Fitting a helical minibinder to a hemerythrin-like protein

The site on this target, a hemerythrin-like domain-containing protein from Nitrosomonadaceae, poses a mixed chemical problem. Its helices and an adjoining loop set nonpolar side chains beside amides and acids, so a binder must cover greasy surface without stranding polar groups away from water. All structures and binding effects here are computed predictions, not measurements.

Target sequence: MPRTGVLLPLSREHHTSLVLARAARKAAESNDMATCLMAVQRIEAHWQDVLVTHFAQEEALLQLAEDTLEPEIITRILAEHEELRMLACESCVLDPVARLRRFGDLLAAHVRYEERVLFPQLQSHPAIVFAAEKSIQSIPRGKNGEFS

Starting binder sequence: NNNPPPGTRAGRRLARIQRLRRKLRRTGQKILFYIEQWAGNPQGSPAARFAFRQVKIYKRIFKRLYRMYKRALQ

The predicted pose of the binder on its target:
Amino acid sequence: MPRTGVLLPLSREHHTSLVLARAARKAAESNDMATCLMAVQRIEAHWQDVLVTHFAQEEALLQLAEDTLEPEIITRILAEHEELRMLACESCVLDPVARLRRFGDLLAAHVRYEERVLFPQLQSHPAIVFAAEKSIQSIPRGKNGEFS
Amino acid sequence: NNNPPPGTRAGRRLARIQRLRRKLRRTGQKILFYIEQWAGNPQGSPAARFAFRQVKIYKRIFKRLYRMYKRALQ
């Protein structure tokens, strides 16, 4: 199902995140510490450039839809966001190989869960559906905008 | 145009439904606008806190309008 409205930019960022997740896993398999440390820097930069805002926007959408989403979905997304935050933070204490492997695996699984489970339910939420709706036919050019 | 005549019960119901749909569209757009503002500002900043308050206000308005809309469809 094609994404519309607020979900379209988020789905585009999911593609970029999957590329990063794959790169992280490949770096972890390289047996080269310099490669691993460069991949860690990529994770930290992607967090600042993309994921901080991406997660904030998704968490706001969870808040919007809390009355219609299954609680288990909300719990899982928030827990995965928190673990990904910790893995992406400069203060993460895992060795670089373990960090890259866990981040890559978790981010890929998280993105797939969001695209397969979360986003279909968000896309059907009334506030999102109505916000994306085209103008109502009874006010063609939108001159006065309202019936009294 | 196959709409019911305006002076009929069906015409009045259609007009009410259409008014509610327009309000729901605008209110939903406000919610999403303030979600964007919340996400785009530093966590805990005055701008983020303001945007979050707006999301909560418009979510409440949307819920009221949506109940009216569902009732009008019955």
């Amino acid at each position: 199902m094609p994404r519309t409205g607020v979900l379209l930019p988020l789905s585009r960022e999911h593609h970029t995140s999957l590329v990063l997740a794959r790169a992280a896993r490949k770096a972890a398999e390289s047996n080269d510490m310099a490669t691993c440390l460069m991949a860690v820097q990529r994770i930290e930069a992607h967090w600042q450039d993309v994921l901080v805002t991406h997660f904030a926007q998704e968490e706001a959408l969870l808040q919007l839809a809390e009355d219609t989403l299954e609680p288990e979905i909300i719990t899982r997304i928030l827990a995965e966001h928190e673990e990904l935050r910790m893995l992406a933070c400069e203060s993460c204490v895992l060795d670089p190989v373990a960090r890259l492997r866990r981040f890559g695996d978790l981010l890929a699984a998280h993105v797939r869960y969001e695209e397969r489970v979360l986003f279909p339910q968000l896309q059907s939420h009334p506030a999102i559906v109505f916000a994306a709706e085209k103008s109502i036919q009874s006010i063609p050019r939108g001159k006065n905008g309202e019936f009294s | 145009n196959n709409n019911p005549p305006p002076g009929t019960r069906a015409g009045r119901r259609l007009a009410r439904i259409q008014r509610l749909r327009r309000k729901l569209r605008r209110t939903g757009q406000k919610i999403l606008f303030y979600i964007e503002q919340w996400a785009g500002n530093p966590q805990g900043s005055p701008a983020a806190r303001f945007a979050f308050r707006q999301v909560k206000i418009y979510k409440r308005i949307f819920k009221r309008l949506y109940r009216m809309y569902k009732r009008a469809l019955q």

The binder uses two helices. The first runs past the target's Ile136, Phe130, Ala131, Leu64 and Ala60; the second meets its Gln63, Leu64, Pro126 and Phe130. Every edit is to the binder and is made on the running best, initially the starting design.

Step 1. What do Arg26Asn, Gln29Leu and Phe62Leu do?

Result: The modelled interaction gets weaker, and the starting design stays. Leu29 still touches target Ala131 but cannot make glutamine's hydrogen bond to its backbone. Leu62 keeps target Pro126 and Ala127 but loses Phe130, while position 26 gives up only a marginal contact. The lost aromatic pairing may matter, though it is not tested alone.

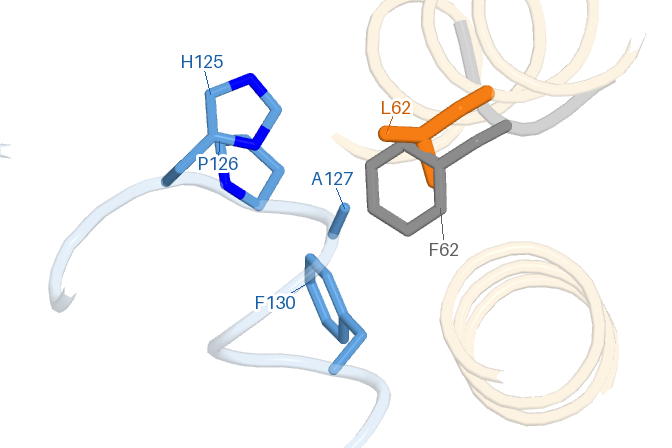
Phe62Leu near target Pro126, Ala127 and Phe130, with the old side chain gray, the new one orange and target residues blue. Dashes in these pictures mark polar contacts in a single prediction; some don't hold up in repeat predictions, and the text doesn't count them.

Step 2. How do Gln18Ser, Arg21Leu and Glu36Thr fare?

Result: The variant scores below the running best. Leu21 retains target Phe130 and Ile136 but loses arginine's salt bridge to Glu133. The shorter Ser18 only grazes target Ile136, and position 36 remains peripheral. The pose shifts and adds contacts elsewhere, apparently too little compensation.

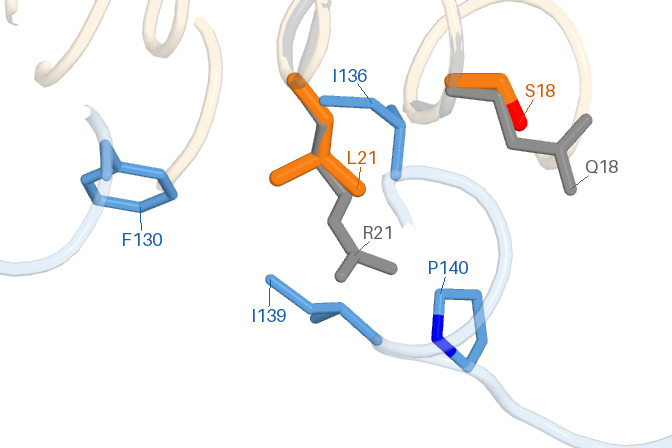
Arg21Leu and Gln18Ser near target Phe130 and Ile136, with the old binder laid onto the new pose.

Step 3. What follows from Phe52Met, Lys59Phe and Tyr69His?

Result: The modelled interaction gets much stronger, and all three edits are carried forward. Phe59 trades lysine's salt bridge to target Glu66 and hydrogen bond to the Gln63 backbone for contact with His125, keeping Leu64. Met52 mostly withdraws from target Gln63, and His69 stays against Phe130. Binder Arg25 also gains target Ser135, and binder Trp38 gains Ala56. These contacts do not readily explain so large a gain.

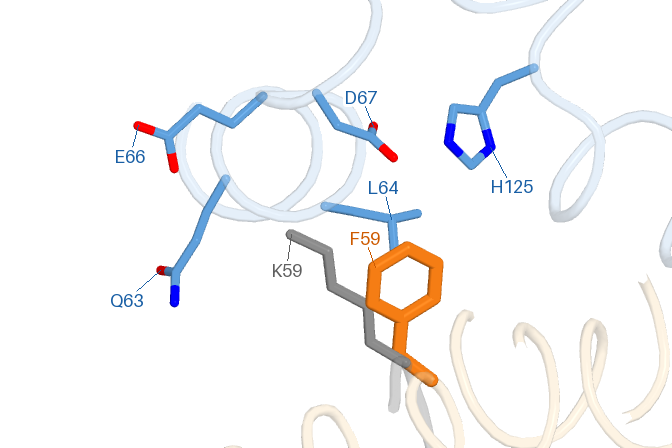
Lys59Phe among target Gln63, Leu64, Glu66 and His125.

Step 4. What about Arg21Glu, Gly28Val, Ile35Phe and Met52Asn?

Result: This set scores far below the running best. No reliable pose emerges, so explanations rest on the earlier contacts. Glu21 would put an acid beside target Glu133, replacing attraction with repulsion. Val28 and Phe35 may crowd the target near Ala131 and Ala60, respectively.

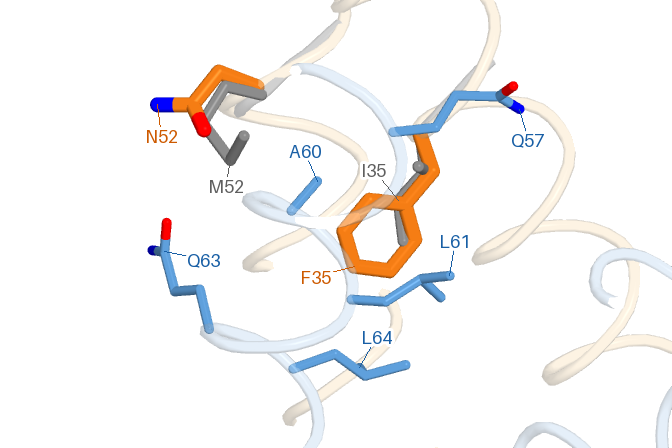
Ile35Phe and Met52Asn, overlaid on the earlier pose near target Gln57, Ala60 and Gln63.

Step 5. How do Gly28Ala, Trp38Tyr, Met52Leu and Val55Phe compare?

Result: The modelled interaction is essentially unchanged, and the edits are not kept. Ala28's methyl group nestles against target Ala127, Phe130 and Ala131, and Phe55 reaches Gln63 and Leu64, which valine did not. However, Tyr38 loses target Ala56 and binder Ile31 loses Leu64, while position 52 stays marginal. Gains and losses may cancel.

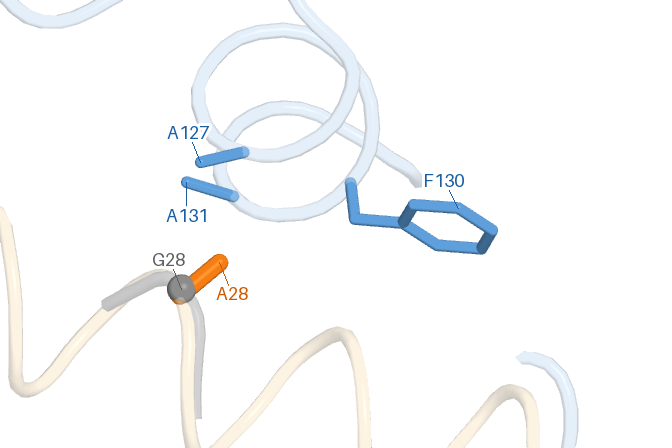
Gly28Ala beside target Ala127, Phe130 and Ala131.

Step 6. What happens with Leu24Tyr, Arg25Lys, Gly28Trp and Trp38Asn?

Result: Predicted binding gets much weaker, with no trustworthy placement. Tryptophan probably cannot fit where Gly28 lay near target Ala127 and Ala131. Tyr24 adds bulk beside target Phe130, and Asn38 offers a small polar group where a ring covered Ala56 and Ala60.

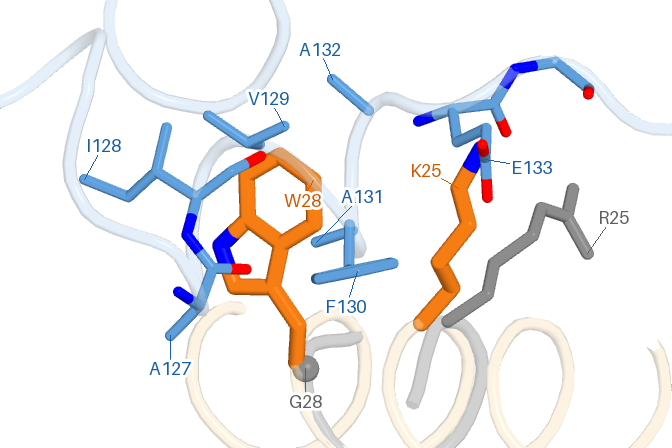
Arg25Lys and Gly28Trp, overlaid on the earlier pose near target Ala127, Phe130, Ala131 and Glu133.

Step 7. Where do Arg21Phe, Arg25Lys, Phe59Arg and Phe62Ala lead?

Result: The design scores far below the running best, and its pose is uncertain. Phe21 cannot form a salt bridge with target Glu133, and Ala62 removes the ring that covered Pro126, Ala127 and Phe130. Either loss could outweigh the edits at 25 and 59.

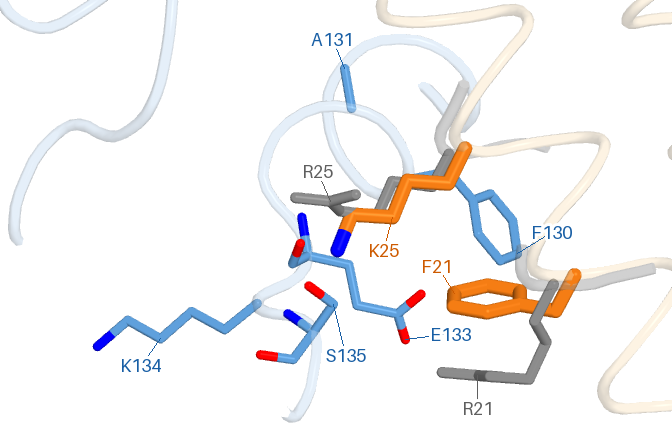
Arg25Lys and Arg21Phe, overlaid on the earlier pose near target Phe130 and Glu133.

Step 8. What comes of Arg25Glu, Lys56Phe and Phe62Tyr?

Result: The modelled interaction gets much weaker, and no dependable complex forms. Arg25 donated a hydrogen bond to the backbone of target Glu133; glutamate's side chain cannot, and it adds like charge. Tyr62 brings a hydroxyl to a nonpolar patch. Lys56 had only brushed target Gln63.

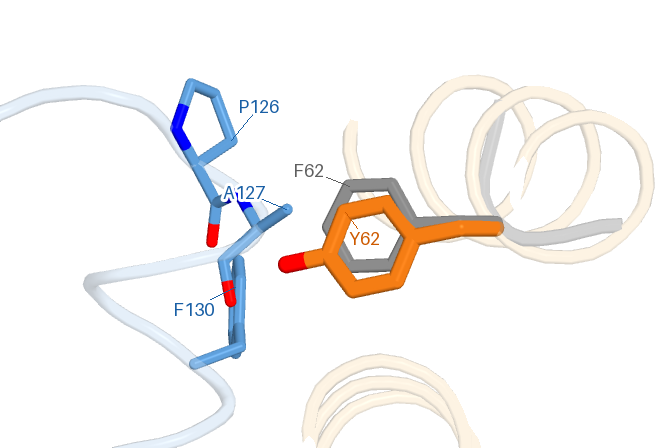
Phe62Tyr, overlaid on the earlier pose near target Pro126, Ala127 and Phe130.

Step 9. How do Lys56His, Phe62Tyr and His69Asp fare?

Result: They score far below the running best, without a credible pose. Tyr62 recurs, suggesting that its hydroxyl is costly to bury. Yet Asp69 also swaps a ring for a charge beside target Phe130, so the cause remains open.

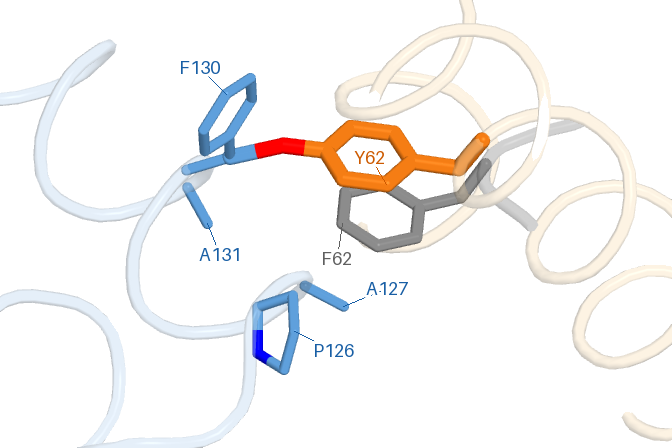
Phe62Tyr near target Pro126, Ala127, Phe130 and Ala131.

Step 10. What do Arg21Glu, Arg25Glu and Ile31Val do?

Result: Predicted binding weakens greatly, and the binder finds no settled position. Both arginines lay against target Phe130 and bonded to Glu133, which two acids would probably repel. Val31 also shortens a side chain that reached target Leu64.

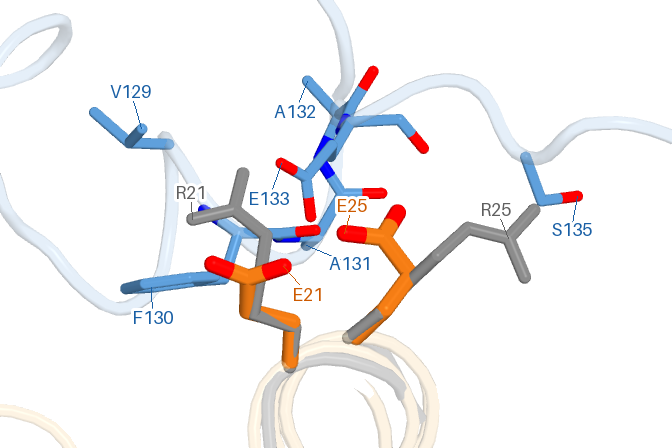
Arg25Glu and Arg21Glu, overlaid on the earlier pose near target Phe130 and Glu133.

Step 11. What about Gly28Phe, Trp38Ile, Phe62Leu and His69Asn?

Result: This variant scores far below the running best and cannot be placed reliably. Phe28 probably overfills the space that accepted alanine. The other edits remove rings from target Ala56 and Ala60 (position 38) and from Phe130 (62 and 69).

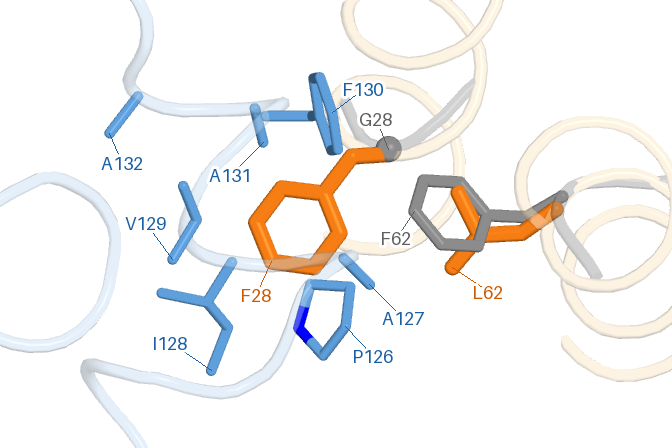
Gly28Phe and Phe62Leu, overlaid on the earlier pose near target Pro126, Ala127, Phe130 and Ala131.

Step 12. What follows from Phe59Ile, Phe62Lys and His69Leu?

Result: The modelled interaction gets much weaker, leaving the pose in doubt. Lys62 would carry a charge into the nonpolar patch at target Pro126, Ala127 and Phe130, a plausible cause. Ile59 and Leu69 are greasy but lack the flat faces that met target His125 and Phe130.

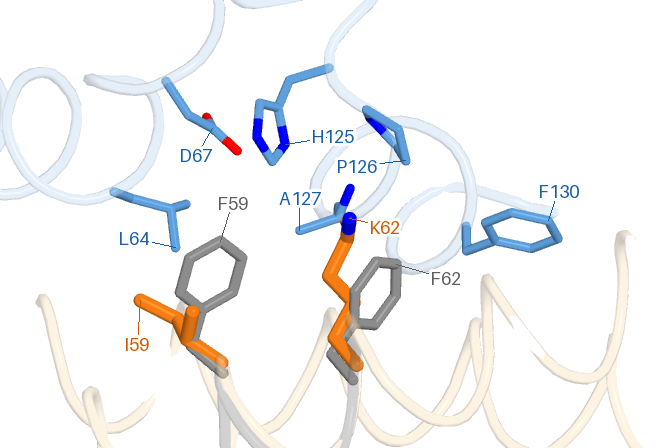
Phe62Lys and Phe59Ile, overlaid on the earlier pose near target Leu64, His125, Pro126 and Phe130.

Step 13. How do Arg25Gly, Glu36Leu, Ala39Asp and Phe62Leu compare?

Result: The set scores far below the running best, with no convincing arrangement. Gly25 removes the side chain that met target Phe130, Glu133 and Ser135, and may loosen the helix. Asp39 puts a charge where a methyl group touched target Ala56 and Gln57. Leu62 already failed to reach target Phe130 in step 1.

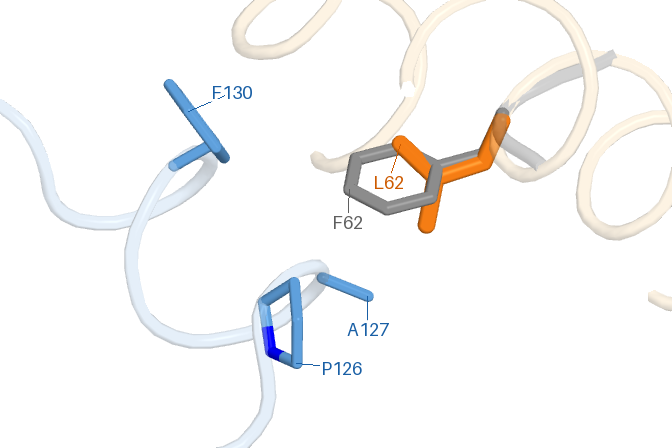
Phe62Leu, overlaid on the earlier pose near target Pro126, Ala127 and Phe130.

Step 14. What happens with Trp38Leu, Ala39Thr and Tyr66Val?

Result: Predicted binding is much weaker, and no clear pose remains. Val66 is probably too short to span target Pro126 and Phe130 as tyrosine did. Leu38 offers less cover for target Ala56 and Ala60, and branched Thr39 may crowd Ala56 and Gln57.

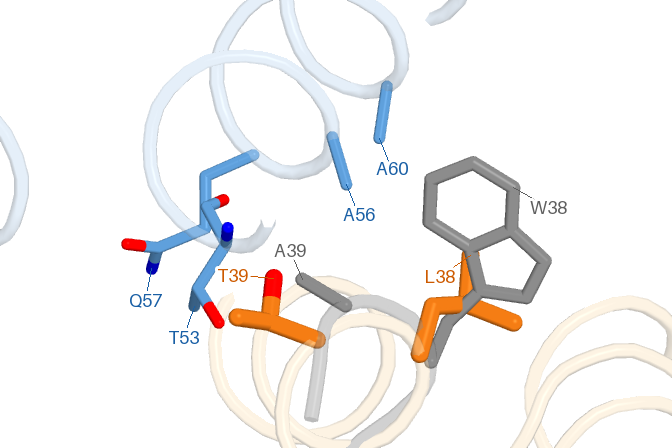
Ala39Thr and Trp38Leu, overlaid on the earlier pose near target Ala56, Gln57 and Ala60.

Step 15. What comes of Asn3His, Val55Phe, Phe59Lys and His69Phe?

Result: The variant scores above the running best and replaces it. Lys59 regains its salt bridge to target Glu66 and its hydrogen bond to the Gln63 backbone, while Phe55 covers Gln63 and Leu64. Phe69 keeps a ring on target Phe130, and His3, in a loop, merely skims Ile139. Binder Lys63 also gains a salt bridge to target Asp67, and binder Ile35 reaches Leu61. Phe55 brought no net gain in step 5, so the benefit may lie in combining nonpolar cover with charge pairing.

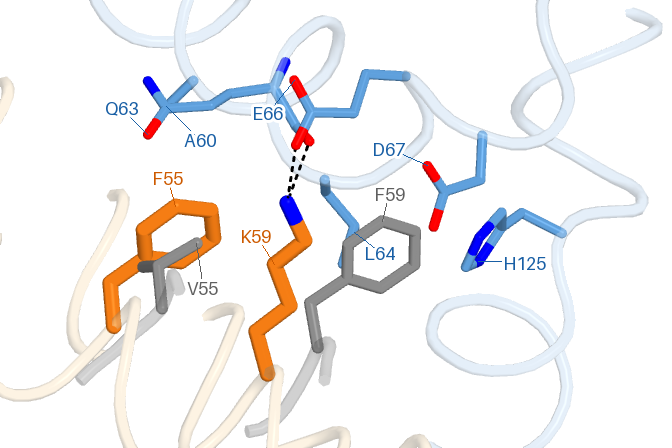
Phe59Lys and Val55Phe near target Gln63, Leu64, Glu66 and Asp67.

Step 16. Where do Glu36Gln, Trp38Phe and Ala39Gly lead?

Result: The modelled interaction holds about level, so the running best stays. Gln36 reaches target Val6, and Phe38 rests on Ala56, which tryptophan now only grazed. Gly39 trades contact with target Ala56 and Gln57 for a hydrogen bond from its backbone to Thr53. This end seems to tolerate modest changes.

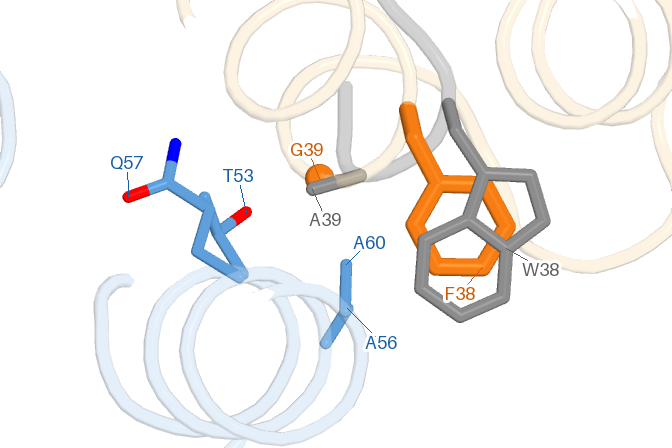
Ala39Gly and Trp38Phe near target Thr53, Ala56 and Gln57.

Step 17. What do Arg25Lys, Arg26Asn and Gln29Met do?

Result: The variant scores about even with the running best and is not kept. Lys25 stays against target Phe130 and hydrogen-bonds to the backbone at both Glu133 and Ala131, perhaps replacing the bond that Met29 cannot make. Binder Leu32 loses target Ala131, and position 26 stays out of contact. Lys25 is therefore unlikely to explain steps 6 and 7 by itself.

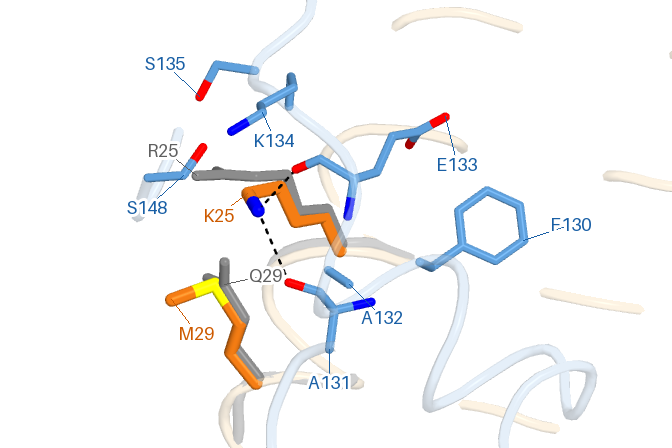
Arg25Lys and Gln29Met near target Phe130, Ala131 and Glu133.

The best design overall comes from step 15. It scores far above the start, has a confidently predicted interface, and differs by Asn3His, Phe52Met, Val55Phe and Tyr69Phe.

Final binder sequence: NNHPPPGTRAGRRLARIQRLRRKLRRTGQKILFYIEQWAGNPQGSPAARFAMRQFKIYKRIFKRLYRMFKRALQ

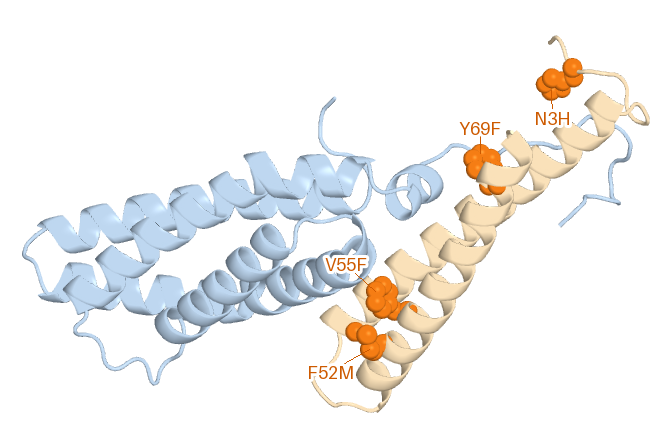
The final complex, target pale blue and binder pale orange, with side chains that differ from the start as orange spheres.

What does this target want? Because edits came in groups, each preference is an inference. The predictions favor surrounding target Phe130 with binder Leu24, Phe62, Tyr66 and a ring at 69. They favor arginine at 21 to pair with target Glu133, and arginine or lysine at 25 to bond with the nearby backbone. Along target Ala60, Leu61 and Leu64, they favor nonpolar Ile31, Ile35 and Phe55, with binder Lys59 and Lys63 meeting target Glu66 and Asp67, although Phe59 also serves. Binder positions 28 and 39 suit glycine or alanine, and 38 an aromatic ring. The changes to avoid are acids at 21 or 25, anything bulkier than alanine at 28 or 39, and replacement of Phe62, since every variant lacking it scores below the running best.